Mutating a minibinder against a bacterial DUF1653 domain-containing protein

Target sequence: MSRAIPDDYEGRYRHYKGGLYRVIGYALHSETHEPMIIYVSEGSEVRVWVRPADMFFETVTIDGRDQPRFRRLGT

Starting binder sequence: SLSQKEQIKIAKEAIKEAEKNEEKFKDDKKNTRKLAKFKKKPNILPLLVPLKKPGKFYLYGVDLITKEVLRVTVELPPQ

Predicted structure:
């Protein structure tokens, strides 16, 4: 497994649009076997989301500025 | 030590058997909490199976030893 899943990747993240999430692990896609990040929204309405690891950890370009799609938070 | 492909094969077989009893999977909210604890066990393979509706999946946690299966519904968000 390798495609850009950092060691110690579980924890809190801020999405570039401001939302707060907690990464709780990953799963394999049953057909492609690619890793998919499992994460939950923080807040009053808890939802479970998945996303390819490549997309989760990618850099996005917003208004000509590069930034992580999800930025790791300390606590 | 089983290869990833062998683990997925075992997991798919366990899922097929568990799905014969659909009633076991009725309560997604309880299964979400169970799955979070379940995935920390050493023999759990988490497997994501796409559904017919685009962007929707079943997320399974499969114990490769006991063949216990948990399932929750999850989504790929648009952004």

All structures and binding effects here are computed predictions, not measurements.

1. The binder mutations P46→W/V74→I leave predicted binding about the same. In strand 1, W46 keeps proline's contacts with target A27 and L28 and adds I38, while I74 in strand 3 still meets target V48 and V50. Losses elsewhere, including binder E75's salt bridge to target R47, may offset any gain. The start remains the best design so far.

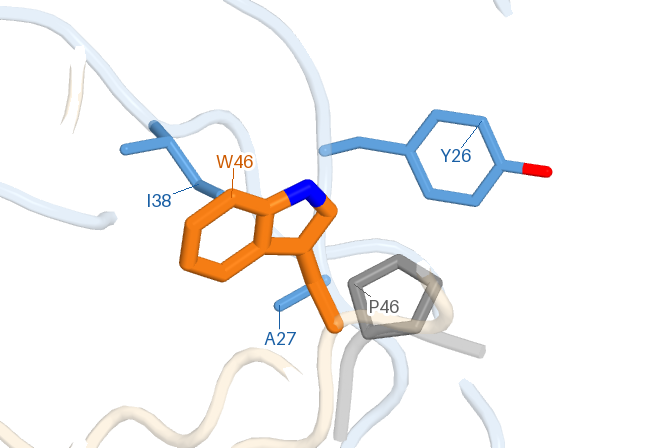
P46→W, with the old side chain gray, the new one orange, and target Y26, A27 and I38 blue. Only one of the repeated predictions is pictured each time, with dashes for its possible hydrogen bonds; some don't hold up in repeat predictions, and the text doesn't count them.

2. With L51→G/Q79→D, both in binder loops, predicted affinity falls. Position 51 has no lasting contact either way. D79 keeps a backbone hydrogen bond to target R51 but loses glutamine's packing against target H15 and K17 and its hydrogen bond to K17. That loss, or glycine's flexibility, could be responsible.

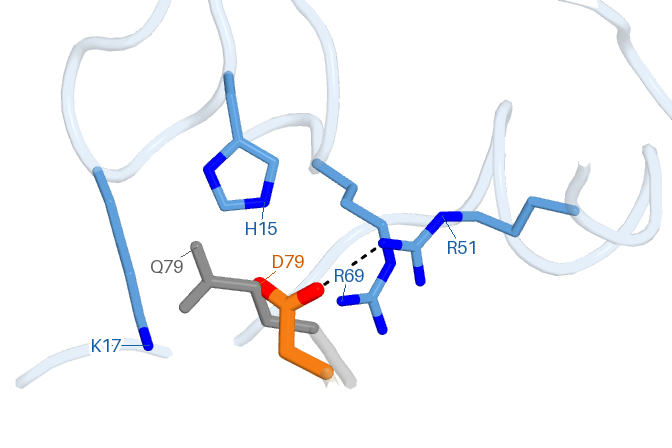
Q79→D beside target H15, K17, R51 and R69.

3. The strand 1 pair L48→N/P50→Y ranks worse. Binder L48 lies against target A27, M36 and V50 and pairs its backbone with target L28 and S30, whereas N48 only rests against S30. Y50 gives up proline's contact with target H29. A polar amide probably suits this hydrophobic patch poorly, though either mutation could contribute.

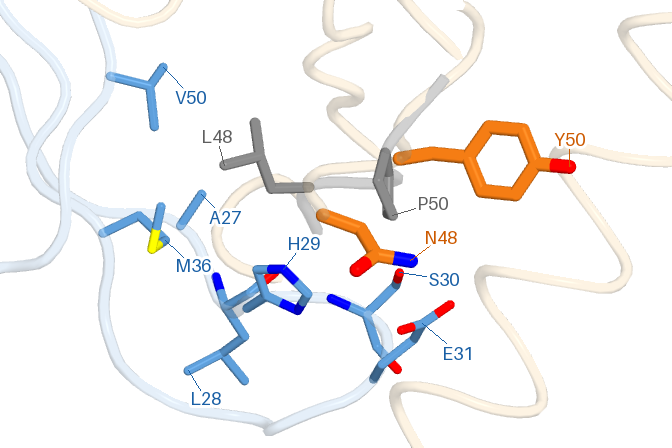
L48→N/P50→Y with target A27 through E31, M36 and V50.

4. Predicted binding is weaker for T32→A/L47→F. Binder position 32, in helix 3, only grazes the target before and after. In strand 1, F47 keeps leucine's contact with target S30 but loses L28, as do binder Q4 and I8. Reduced packing around L28 is a plausible cause.

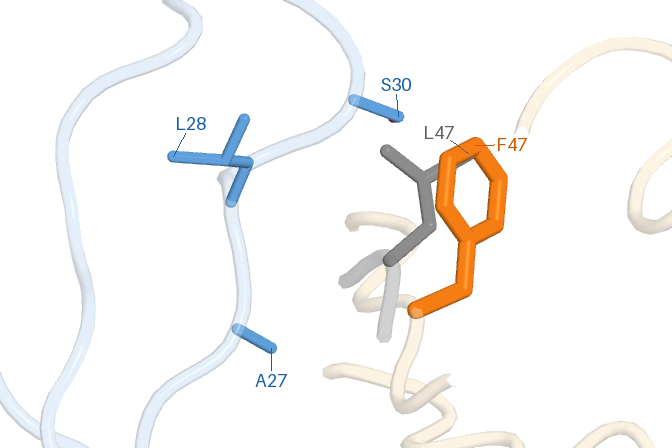
L47→F near target A27, L28 and S30.

5. I8→N/L48→Y ranks far worse. The variant cannot be placed reliably on the target, so its contacts are unknown. In helix 1, binder I8 had touched target L28 and H33. Tyrosine may be too bulky for leucine's place by target M36 and V50, but this round cannot separate the mutations.

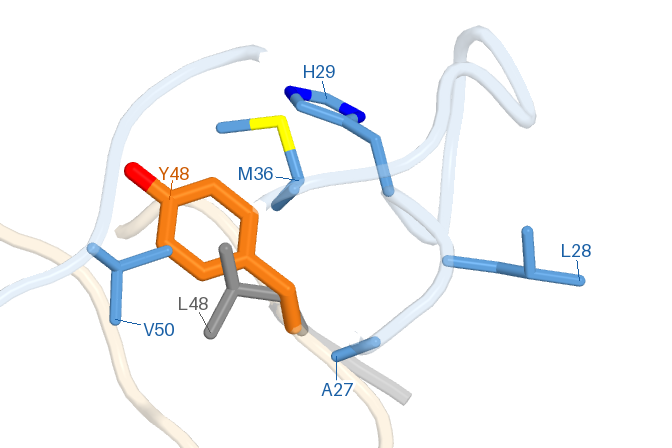
L48→Y among target A27, L28, H29, M36 and V50.

6. In helix 1, K5→N/I8→M leaves predicted affinity essentially unchanged and is not kept. Position 5 still just brushes target H33, and M8 retains H33 while trading target L28 for S30. Binder K12 loses its packing and hydrogen bond with S30, suggesting that these are dispensable.

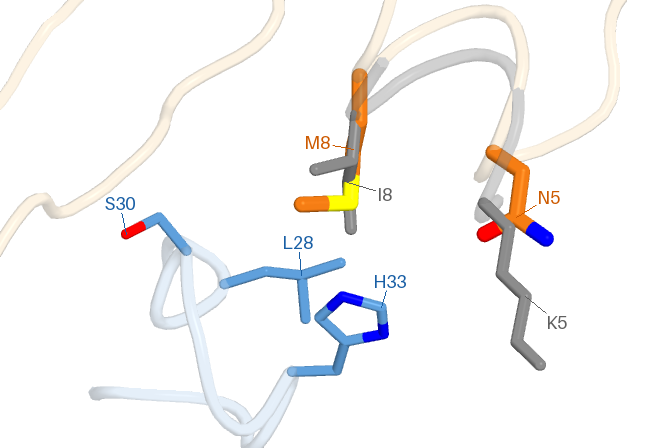
K5→N/I8→M with target L28, S30 and H33.

7. For L48→R/P50→V, predicted binding is much weaker, and no dependable bound arrangement emerges. Arginine brings a charge to where leucine met target A27, M36 and V50, and burying it there would probably be costly. Replacing the proline beside target H29 may add to the penalty.

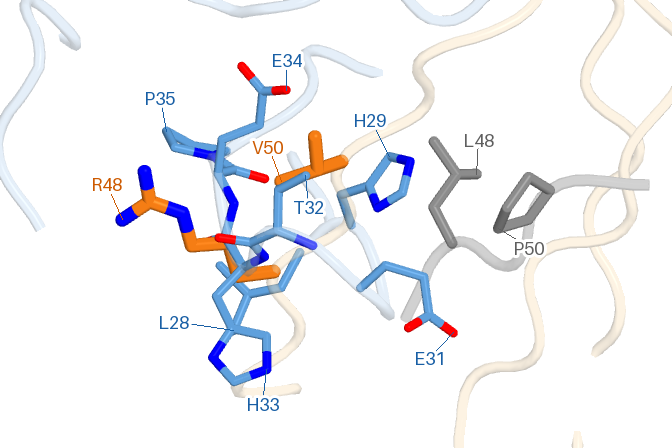
L48→R/P50→V overlaid on the earlier design's pose, near target L28, H29, E31 and H33.

8. K12→R/V49→M lowers predicted affinity. In helix 1, R12 keeps lysine's hydrogen bond to the backbone of target S30 but no longer packs there. In strand 1, M49 settles against S30, which valine hardly reached. These small shifts do not clearly explain the decline.

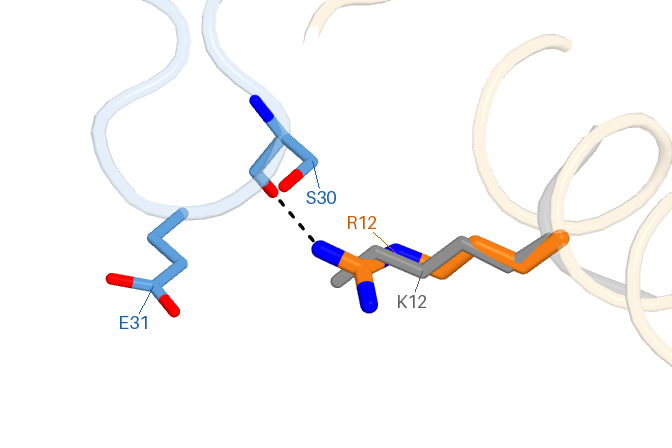
K12→R next to target S30 and E31.

9. With L48→R/P77→F, predicted affinity falls sharply, and the binder's placement is uncertain. The original loop residue P77 rested against target W49, and its replacement may matter. Still, both rounds containing binder R48 fare similarly, which points to a charge at the hydrophobic patch as the likely shared problem.

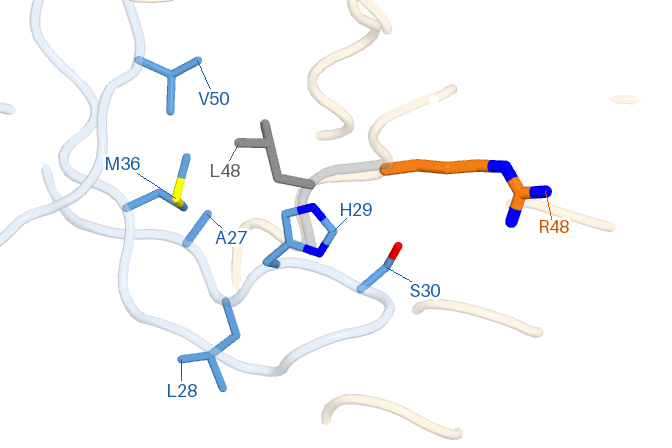
L48→R with target A27 through S30, M36 and V50.

10. P46→S/V74→Y ranks worse than the best design so far. S46 preserves proline's packing with target A27 and its backbone bond to L28. Y74 keeps valine's contact with target V48 but loses V50, and binder E75 loses its salt bridge to target R47. The aromatic ring may be too large for this site.

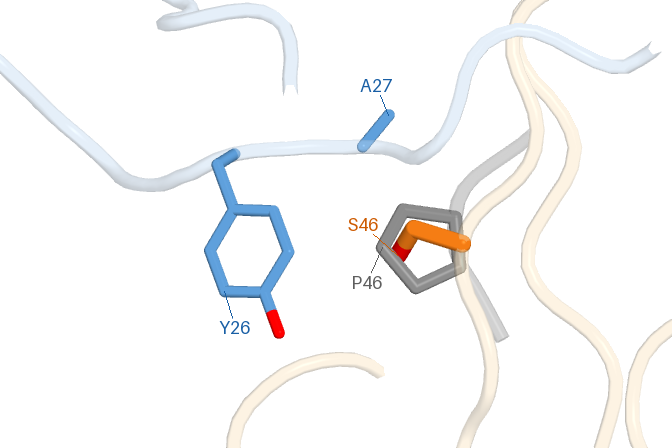
P46→S beside target Y26 and A27.

11. Predicted binding holds roughly steady with I8→A/K39→M, so the start is retained. A8 no longer reaches target L28 or H33. In a loop, M39 still touches target I24 but lacks lysine's hydrogen bond to it and the salt bridge to target E10. New packing by binder L35 and A36 against I24 may compensate.

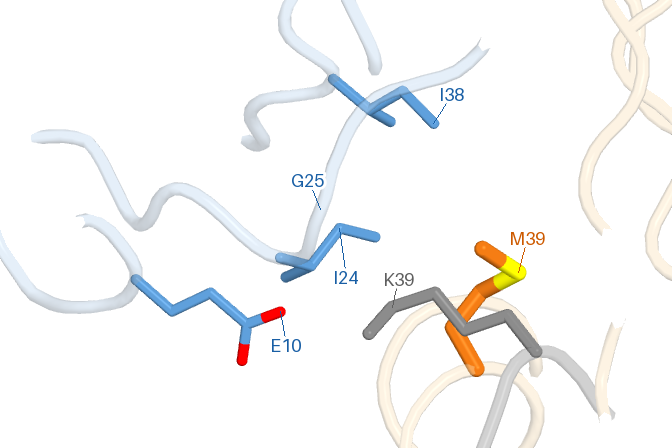
K39→M with target E10, I24, G25 and I38.

12. I8→Y/L59→K makes predicted binding much weaker, with no trustworthy pose. Binder L59, in strand 2, had packed against target I38, a nonpolar neighbor unlikely to welcome lysine. Position 8 has tolerated methionine and alanine, which casts suspicion on K59, although tyrosine could crowd target L28 and H33.

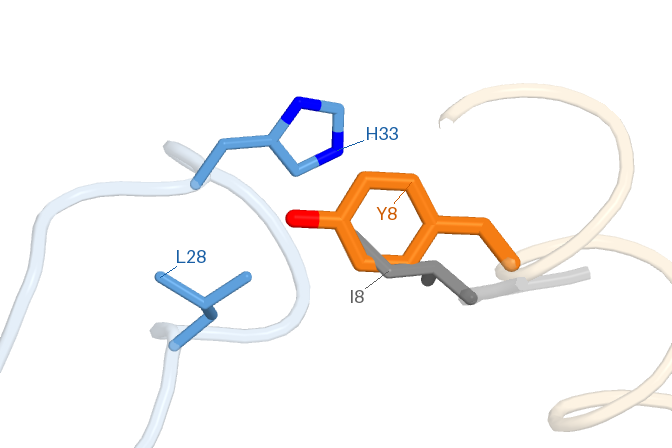
I8→Y near target L28 and H33.

13. With K40→P/L47→W, predicted affinity rises, and this becomes the best design so far. Like leucine, W47 contacts target L28 and S30, but it offers a broader surface. P40 skims target E10 and I24, where lysine made no stable contact, and binder A36 gains a backbone hydrogen bond to target R22. Some helix 1 contacts are lost. Tryptophan's packing, a loop stiffened by proline, or both could explain the gain.

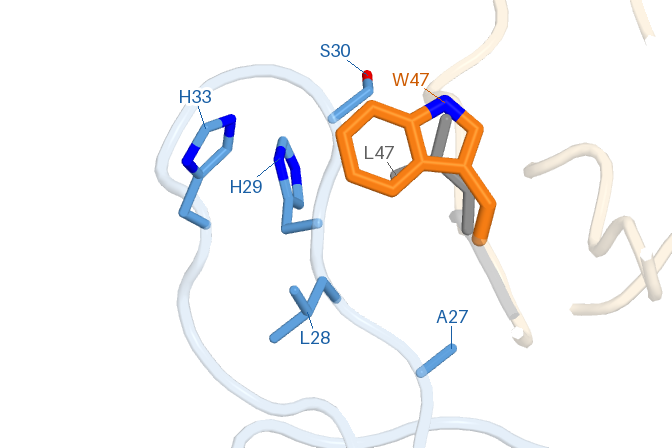
L47→W with target A27 through S30 and H33.

14. Made on that new background, W47→F/L59→R ranks far worse and yields no reliable complex. Phenylalanine shrinks the ring that lay against target L28 and S30, while arginine puts a charge where leucine met target I38. Either could hurt, consistent with rounds 4 and 12.

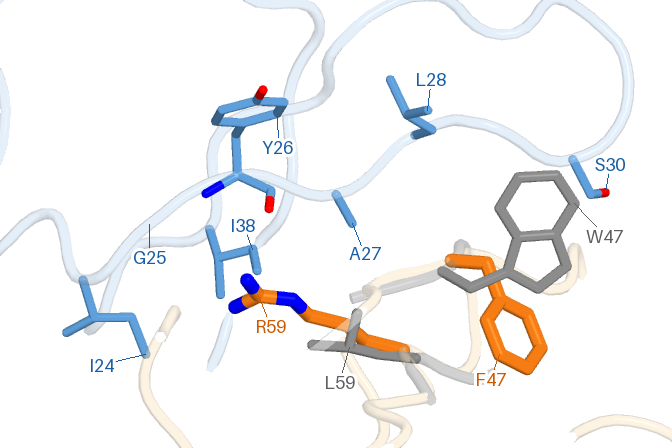
W47→F/L59→R overlaid on the earlier design's pose, with target I24 through L28, S30 and I38.

15. L59→Y/V74→N brings a large fall in predicted affinity. Y59 contacts target A27 instead of I38, and N74 loses valine's hold on target V48 and V50. Neighboring binder E75 also loses its packing with target W49 and its backbone bond to V50. Polar asparagine may loosen this strand pairing, though tyrosine could share the blame.

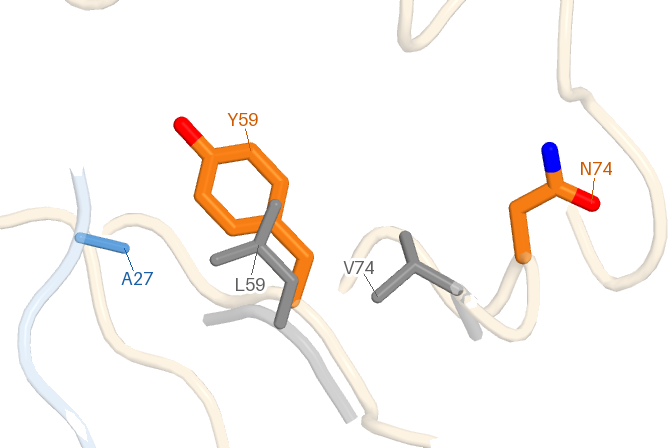
L59→Y/V74→N near target A27, with the old binder overlaid on the new pose.

16. Predicted binding is stronger with F38→S/V74→A, and both mutations are kept. Loop position 38 makes no persistent contact before or after. A74 retains valine's contacts with target V48 and V50, while binder E75 adds a backbone bond to V48 and binder T32 meets target V46. The smaller alanine may let the strands draw closer, but an indirect effect of serine remains possible.

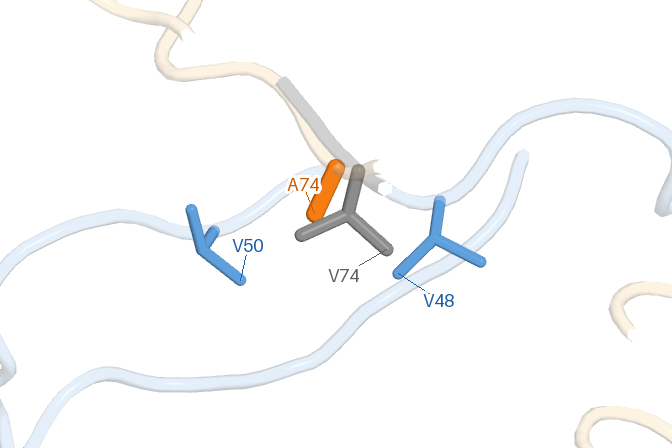
V74→A beside target V48 and V50.

The best design overall carries F38→S/K40→P/L47→W/V74→A. It ranks far better than the start, and its interface is predicted with confidence.

Final binder sequence: SLSQKEQIKIAKEAIKEAEKNEEKFKDDKKNTRKLAKSKPKPNILPWLVPLKKPGKFYLYGVDLITKEVLRVTAELPPQ

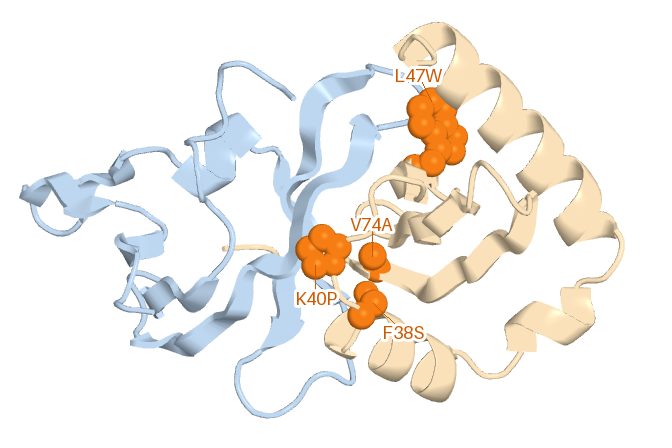
The final complex, with the target pale blue, the binder pale orange, and side chains that differ from the start as orange spheres.

The predictions favor a binder that pairs its backbone with two stretches of the target: binder L48 with target L28 and S30, and binder E75 with target V48 and V50. Nonpolar side chains surround these bonds. Leucine suits binder position 48, against target M36 and V50, and position 59, against target I38. Tryptophan at 47 covers target L28, S30 and H33, while a small nonpolar residue at 74 fits against target V48 and V50. Binder W47 arrives with P40, and A74 with S38, so the support is for each pair. Binder P50 and P77 add packing against target H29 and W49 respectively, and E75 forms a salt bridge to target R47.

Binder positions 8 and 39 appear more forgiving. The predictions disfavor variants with charged or polar residues, including bulky tyrosine, at 48 or 59, asparagine or tyrosine at 74, or phenylalanine at 47.